# Substitutions in a nanobody against a fungal yippee-like protein

Target, protein yippee-like from Fungi: MGFTYRAYLDEEAKRCKIYACSKCNSHLSTFDYLISKDFHGVHGKAYLFENVVNIVVSHESEVREMTTGKHLIRYISCSGCDEELGWKYIKAYERDQKYKEGKFILEKCGLEQIVSVARDRILK

Starting binder, a nanobody (VHH): QLQLVESGGGLVQAGGSMRLSCAASGSLPFYKDGWHRQAPGKQRELVAAIFQGSPDYDDSVKGRFTISRDNTKNTVYLQMNSLKVEDTAVYYCARLDLLSTGKTYWGQGTQVTVSS

Backbone model:
């Protein structure tokens, strides 16, 4: 089963820092999955996440030249509103960049941070 | 066979400071270090993380806690300033292996108790 971050359902009466789609507030990831804020996307700052949810990954791959070398990526969009969000790294061609494979970029401009307070909890 | 050993916890008055240390034995090619805490009856939460020299913090500790790493000693630190009673918890260091399926190595935990 994949990650779920509906924090008020999964966080047992706790506050949880959520990264959400700025357009439709679909939950996308959490602070726990954040790897780095030191990335740059097409539209400015971007964040690298270990895992994201509520997205659609493009069927088509694209090779992009980045400051850290060539990468094979697939663009991702919000499953709730189709907003472009960033990309998934499929392959990193430089050995010192391999940690990116399987990880996700969410561009900061498409994100909103919210704090979720659980009302009830049933661990799913 | 990576092992993490924490030290530095204890009793401190509110407003005080404390530094936790986490010595790692072993090496991973790519990893993220973090400090988590667990208060009684609550879930473990990440409070600070560092990856390739860049730190990130939970909002509850931002500006008060500083995570850092000494690569020559393979040791990760958590400097905690302006401590509050709500910072009372067992603190665990963790190292996430970024090349495998997300295996995390944990320390044994160290108690931090903040008294008013």
């Amino acid at each position: 089963m994949g990650f779920t971050y509906r924090a008020y359902l999964d966080e047992e009466a706790k506050r949880c820092k959520i990264y959400a789609c700025s357009k439709c507030n679909s939950h996308l990831s959490t602070f726990d999955y954040l790897i780095s804020k030191d990335f740059h996307g097409v539209h400015g700052k971007a964040y690298l996440f270990e895992n994201v949810v509520n997205i659609v990954v493009s069927h088509e791959s694209e090779v992009r030249e980045m400051t850290t070398g060539k990468h094979l990526i697939r663009y991702i969009s919000c499953s709730g509103c189709d907003e472009e969000l960033g990309w998934k790294y499929i392959k990193a061609y430089e050995r010192d960049q391999k940690y990116k494979e399987g990880k996700f970029i969410l561009e900061k401009c498409g994100l909103e941070q919210i704090v979720s307070v659980a009302r009830d909890r049933i661990l799913k | 066979q990576l092992q993490l050993v924490e030290s530095g916890g204890g009793l401190v008055q509110a407003g005080g400071s404390m530094r936790l240390s986490c010595a790692a034995s072993g090496s991973l090619p790519f990893y993220k270090d973090g400090w988590h805490r667990q208060a009684p009856g609550k879930q473990r939460e990440l409070v600070a993380a560092i990856f390739q020299g860049s730190p990130d913090y939970d909002d509850s500790v931002k500006g008060r806690f500083t995570i850092s790493r000494d690569n020559t000693k393979n040791t990760v630190y958590l400097q905690m300033n302006s401590l509050k009673v709500e910072d009372t918890a067992v603190y665990y260091c963790a190292r996430l292996d970024l090349l495998s399926t997300g295996k995390t190595y944990w320390g044994q935990g160290t108690q931090v108790t903040v008294s008013s």

The site on the target comprised a hydrophobic patch (Phe31, Leu34, Ile35 and Tyr99) amid charged residues, including Asp32, Lys37, Asp38 and Glu50. The nanobody met it with all three complementarity-determining regions (CDRs) and part of its framework. Numbering is sequential along each chain and follows no antibody scheme.

All structures and changes in binding were computed, not measured. Each mutant of the binder was built from and compared with the reference, the best design up to that point.

## Lys32 to Phe and Asp56 to Gln

Lys32 in CDR1 hydrogen-bonded to the backbone of target Leu34, while Asp56 in CDR2 lay against target Phe31, Leu34 and Lys37. When the binder was modified at both positions, its predicted affinity fell sharply. No reliable complex emerged, and the two effects could not be separated.

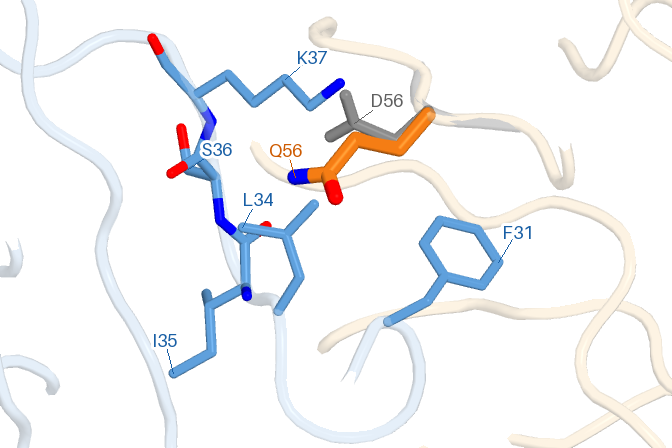
Asp56 to Gln, overlaid on the reference pose, with the old side chain gray, the new one orange and target residues, including Phe31, Leu34 and Lys37, blue. In every panel, a dashed line is a polar contact in that particular model; only those that persist from model to model count as bonds in the text.

## Phe30 to Trp and Leu98 to Ala

Phe30 in CDR1 rested on target Asp96 and Tyr99. Leu98 in CDR3 touched target Ile35, and its backbone hydrogen-bonded to target Lys103. With both substitutions, the binder's modelled hold loosened greatly. Its placement became uncertain, and either change could have been responsible.

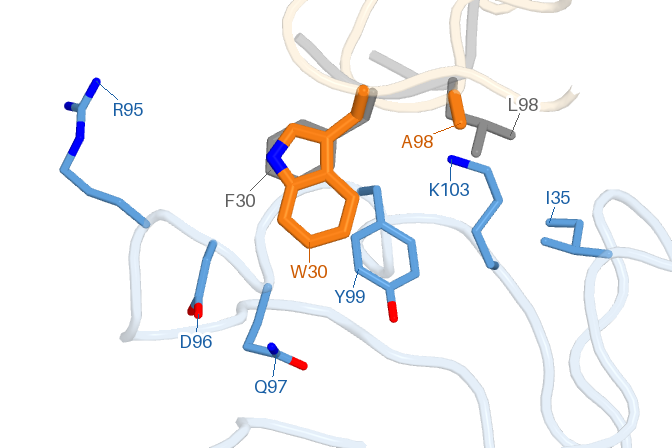
Phe30 to Trp and Leu98 to Ala, overlaid on the reference pose near target Ile35, Asp96, Tyr99 and Lys103.

## Lys32 to Ser and Asp56 to Trp

This mutant replaced the lysine bonded to target Leu34 and the aspartate beside target Phe31. The predicted binding verdict was strongly unfavorable. No dependable pose was found; a lost hydrogen bond, the bulk of tryptophan or both may have contributed.

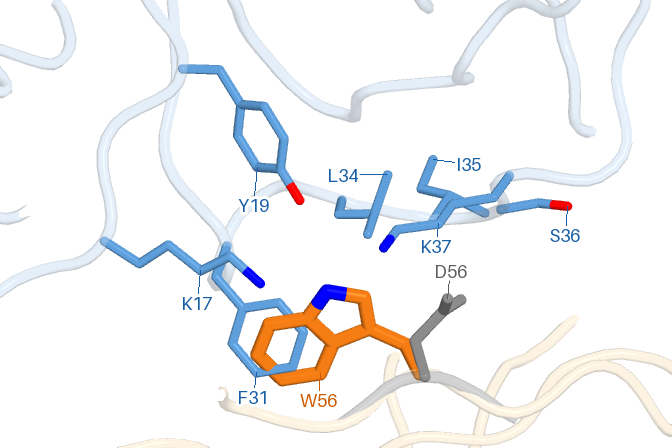
Asp56 to Trp, overlaid on the reference pose near target Phe31, Leu34 and Lys37.

## Ser54 to Lys

Ser54 in CDR2 hydrogen-bonded to target Asp38. Relative to the reference, lysine made the computed interaction much weaker, and the binder could not be placed reliably. Although lysine complements aspartate in charge, it was probably too long for a space that suited a small hydroxyl group.

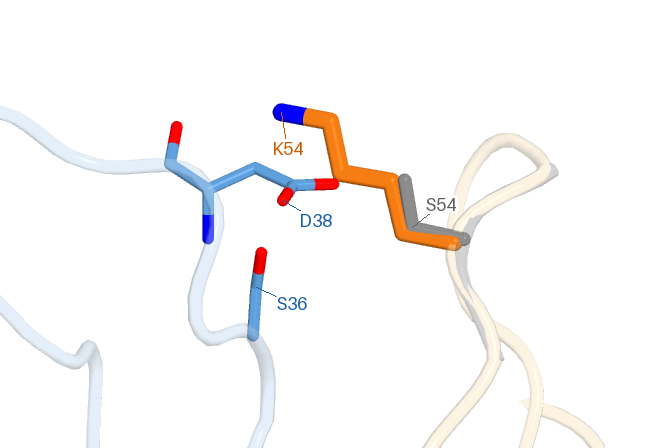
Ser54 to Lys, overlaid on the reference pose near target Ser36 and Asp38.

## Lys32 to Met

Lys32, which bonded to the backbone of target Leu34, was changed alone. With methionine engineered in, the binder was predicted to be a far looser partner, and its pose was unresolved. Methionine has a similar reach but no ammonium group, which suggested that the charged, hydrogen-bonding tip mattered.

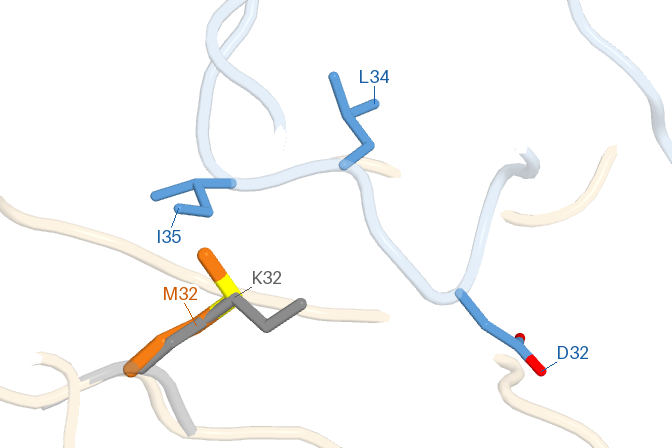
Lys32 to Met, overlaid on the reference pose near target Asp32, Leu34 and Ile35.

## Gln52 to Ala and Leu98 to Asp

Gln52 in CDR2 only grazed target Tyr99, whereas Leu98 engaged target Ile35 and Lys103. The mutant's modelled interaction lost much of its strength against the reference, and no trustworthy arrangement was obtained. A carboxylate beside hydrophobic target Ile35 was a plausible cause, though neither substitution was tested alone.

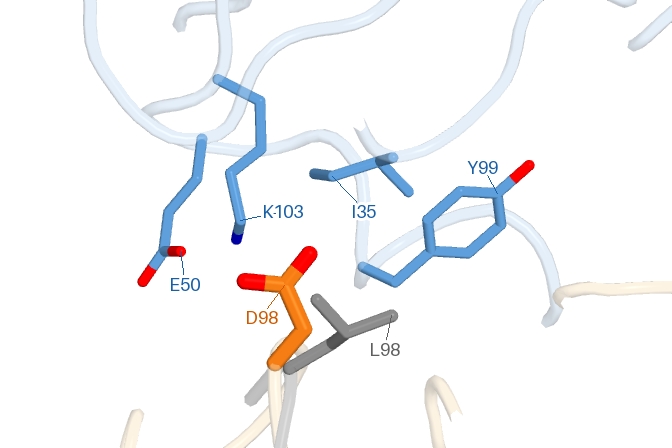
Leu98 to Asp, overlaid on the reference pose near target Ile35, Glu50, Tyr99 and Lys103.

## Leu96 to Arg and Ser100 to Arg

In CDR3, Leu96 lay against target Glu50, and Ser100 had no persistent partner. Through these two substitutions, predicted affinity rose, and the mutant replaced the starting binder as the reference.

Arg96 kept the contact with target Glu50 and added a salt bridge to it, while Arg100 found no stable contact. Binder Leu98 also reached target Glu50, and binder Leu99 lost touch with target Tyr99. The new charge pair was the likeliest explanation, although this mutant did not isolate it.

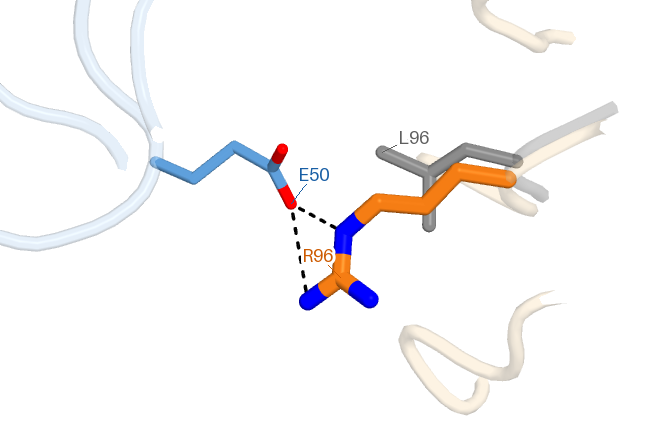
Leu96 to Arg beside target Glu50.

## Asp56 to Leu

Asp56 sat against target Phe31, Leu34 and Lys37. With leucine there, the binder's predicted hold tightened, and this mutant became the reference. Leu56 retained those neighbors and added target Ile35. The gain could have reflected better packing or the removal of a charge, which is costly to strip of water against a largely nonpolar surface.

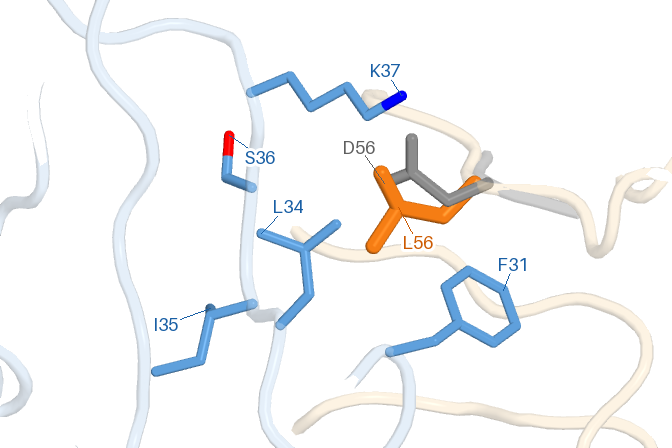
Asp56 to Leu among target Phe31, Leu34, Ile35 and Lys37.

## Phe51 to Arg

Phe51 in CDR2 nestled against target Ile35 and Tyr99. For arginine, the computed binding verdict was highly unfavorable. Arg51 still met target Tyr99 but lost Ile35, suggesting that a flexible, charged side chain covered this hydrophobic surface poorly.

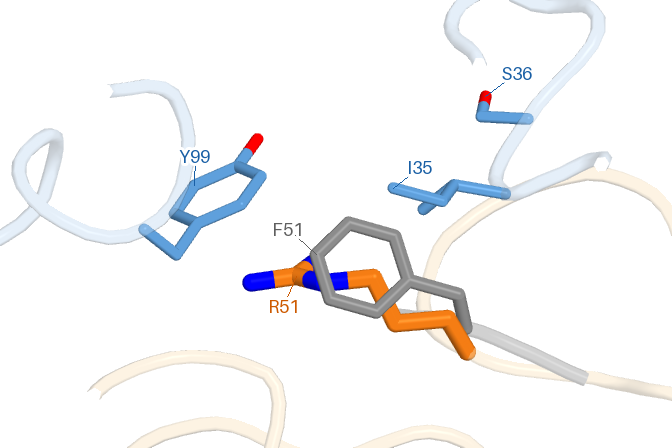
Phe51 to Arg near target Ile35, Ser36 and Tyr99.

## Leu56 to Ile

Leu56 contacted target Phe31, Leu34, Ile35 and Lys37. Relative to the reference, isoleucine made the predicted interaction neither appreciably stronger nor weaker, and leucine was retained. Ile56 gave up only the contact with target Ile35, which therefore seemed to contribute little.

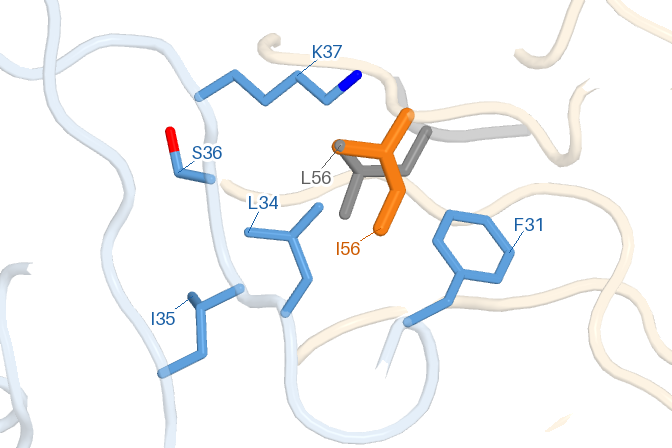
Leu56 to Ile among target Phe31, Leu34, Ile35 and Lys37.

## Leu56 to Asn

The same leucine, seated on the target's hydrophobic patch, was exchanged for a polar amide. With asparagine built in, the binder was modelled as an essentially unchanged partner, and the reference stood. Asn56 touched target Phe31, Leu34 and Lys37, as the original aspartate had. Because asparagine resembles aspartate but is neutral, the earlier gain probably came from removing the negative charge.

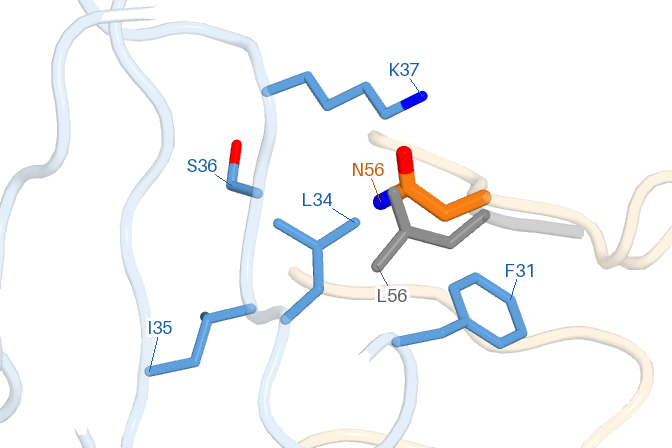
Leu56 to Asn among target Phe31, Leu34, Ile35 and Lys37.

## Arg96 to Lys and Leu98 to Asn

Arg96 formed a salt bridge with target Glu50, and Leu98 engaged target Ile35 and Lys103. The mutant's predicted interaction lost considerable strength against the reference.

Lys96 touched target Glu50 without the salt bridge, and Asn98 kept its backbone bond to target Lys103 but left Ile35. Binder Gln52 settled against target Tyr99. Either lost interaction could have explained the decline.

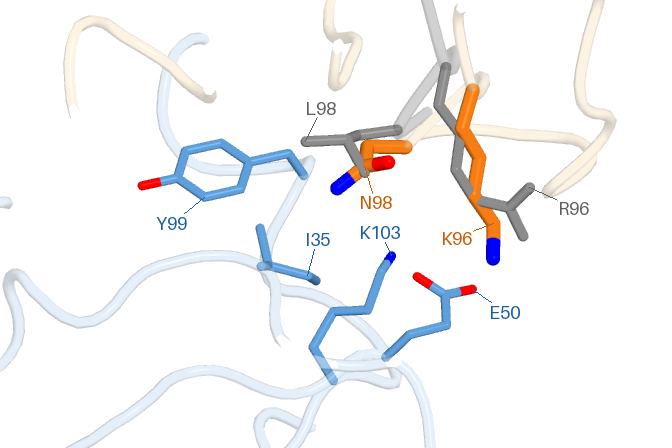
Arg96 to Lys and Leu98 to Asn near target Ile35, Glu50, Tyr99 and Lys103.

## Lys32 to Leu

In the current reference, binder Lys32 hydrogen-bonded to the backbones of both target Asp32 and Leu34. On modification to leucine, computed affinity fell steeply. Leu32 made no lasting contact, the pose shifted, and binder Arg96 no longer lay against target Glu50. The lysine thus appeared to help position the whole binder.

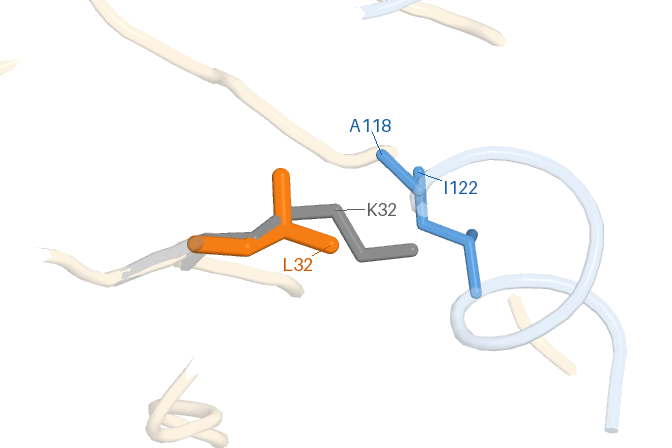
Lys32 to Leu near target Ala118 and Ile122, with the reference binder overlaid on the new pose.

## Leu56 to His

Leu56 rested on target Phe31, Leu34, Ile35 and Lys37. With histidine, the modelled hold was about the same, and the substitution was not carried forward. His56 preserved these contacts and added a hydrogen bond to the backbone of target Leu34. The cost of desolvating the polar ring may have offset that bond.

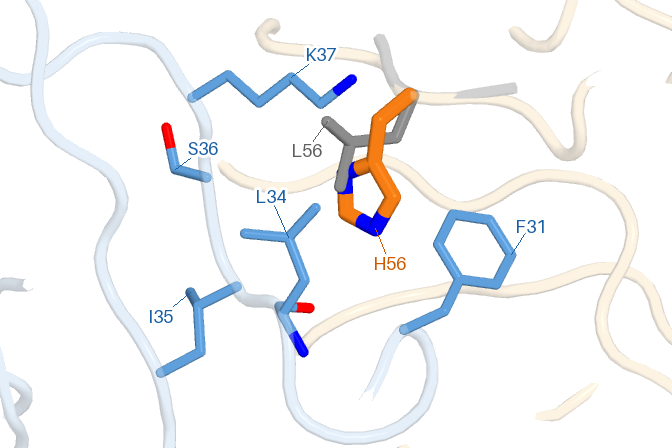
Leu56 to His among target Phe31, Leu34, Ile35 and Lys37.

## Phe30 to Trp

Phe30, which leaned on target Asp96 and Tyr99, was now changed alone. The predicted binding verdict was neutral, and phenylalanine stayed. Trp30 kept both partners, although binder Leu99 lost contact with target Lys98. The site evidently accommodated a larger ring, pointing to Leu98 to Ala as the likelier cause of the earlier double mutant's decline.

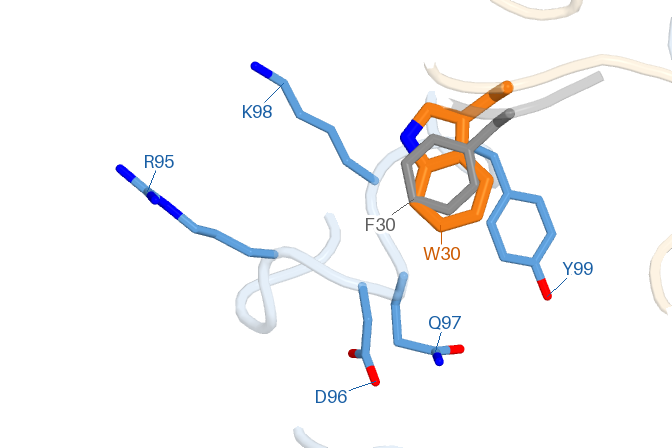
Phe30 to Trp near target Asp96, Lys98 and Tyr99.

## Phe51 to Leu

Phe51 covered target Ile35 and Tyr99. Compared with the reference, leucine made the modelled interaction far weaker. Leu51 merely brushed target Ile35, Ser36 and Tyr99, and binder Lys32 lost its bond to the backbone of target Asp32. Hydrophobicity alone seemed insufficient without the reach and flat face of the ring.

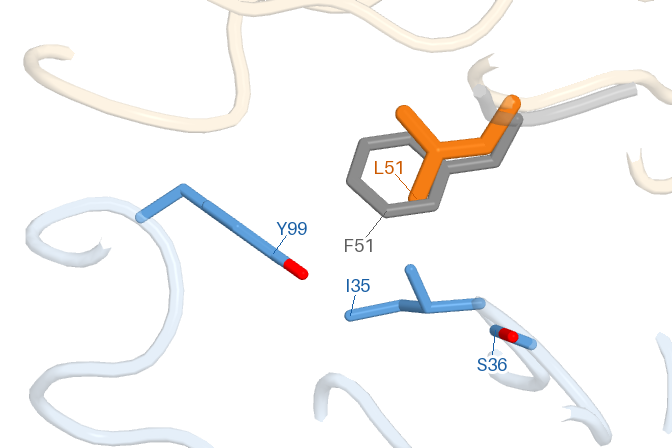
Phe51 to Leu near target Ile35, Ser36 and Tyr99.

## Lys32 to Tyr

Binder Lys32 bridged the backbones of target Asp32 and Leu34. With tyrosine introduced, the binder was expected to be a much looser partner. The pose moved, and Tyr32 had no consistent contact. A hydroxyl on a rigid ring apparently could not reproduce the bonds of a flexible ammonium group.

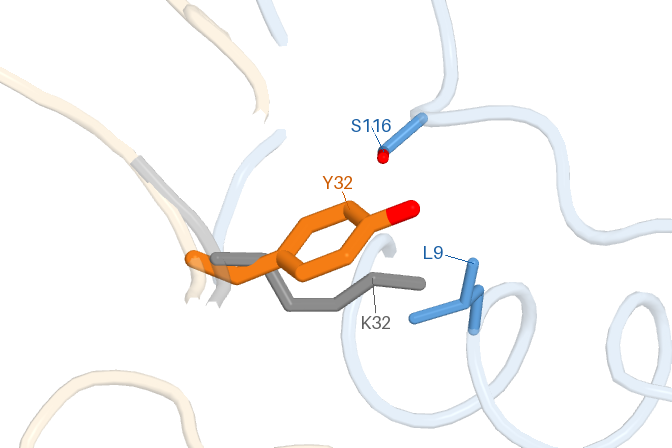
Lys32 to Tyr near target Leu9 and Ser116, with the reference binder overlaid on the new pose.

## Leu56 to Asn and Arg100 to Gly

Leu56 touched target Phe31, Leu34, Ile35 and Lys37, while Arg100 lacked a regular partner. The mutant's computed interaction roughly kept the strength of the reference, which was retained. Asn56 met only target Phe31 and Leu34, and Gly100 remained unengaged. Arg100 thus looked dispensable, supporting Arg96 as the source of the earlier CDR3 gain.

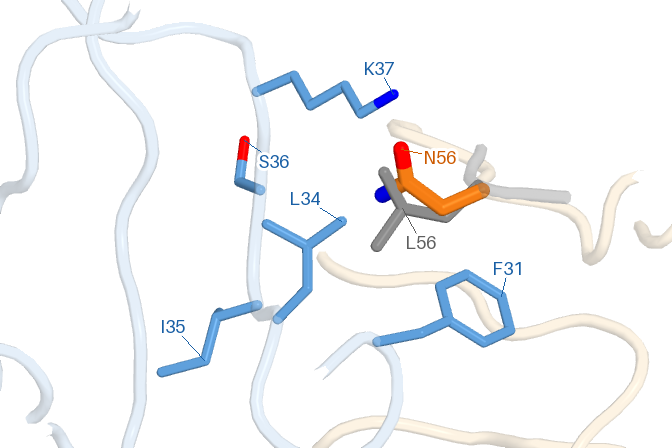
Leu56 to Asn near target Phe31, Leu34, Ile35 and Lys37.

## Lys32 to Val

The lysine that reached the backbones of target Asp32 and Leu34 was replaced by a short, branched residue. Through this substitution, predicted affinity dropped markedly, and no well-defined complex was obtained. Valine's side chain cannot donate hydrogen bonds, so the anchor was presumably lost.

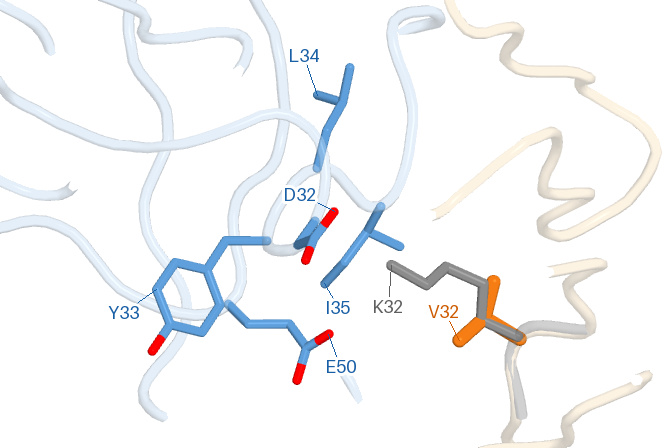
Lys32 to Val, overlaid on the reference pose near target Asp32, Leu34 and Ile35.

## The design with Asp56 to Leu, Leu96 to Arg and Ser100 to Arg

The best design overall was: QLQLVESGGGLVQAGGSMRLSCAASGSLPFYKDGWHRQAPGKQRELVAAIFQGSPLYDDSVKGRFTISRDNTKNTVYLQMNSLKVEDTAVYYCARRDLLRTGKTYWGQGTQVTVSS

It carried these three substitutions, was predicted to bind far better than the starting nanobody, and had a confidently modelled interface.

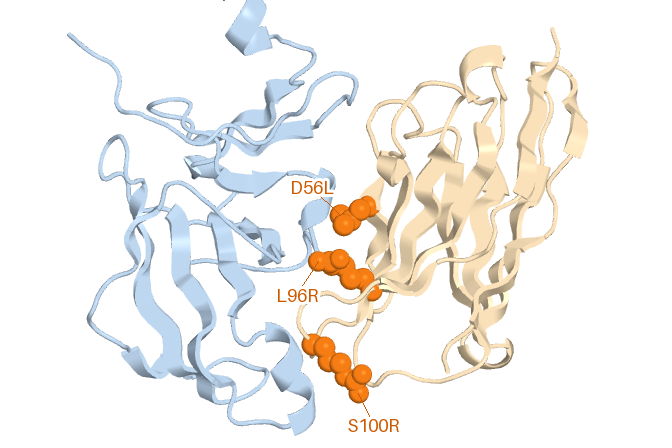
The whole final complex, with the target pale blue, the binder pale orange and the substituted side chains Leu56, Arg96 and Arg100 as orange spheres.

## What the predictions favored for this target

The predictions favored a binder that covered the target's hydrophobic patch and secured it with well-placed polar bonds. Binder position 32 called for lysine, bonded to the backbones of target Asp32 and Leu34; every replacement fared far worse. Position 51 favored phenylalanine against target Ile35 and Tyr99, over either leucine or arginine. At position 54, serine suited target Asp38 much better than lysine did. In CDR3, arginine at 96 paired with target Glu50 and leucine at 98 covered target Ile35, although the evidence for both came from double mutants.

Other binder positions were more permissive. Position 56 accepted leucine, isoleucine, asparagine or histidine, position 30 took phenylalanine or tryptophan, and position 100 seemed to matter little. The models argued against aspartate at 56 and, less directly, against small or polar residues at 98. They also cautioned against choosing by charge alone, since mutants with lysine at 54 or 96 fared poorly despite an acidic neighbor on the target.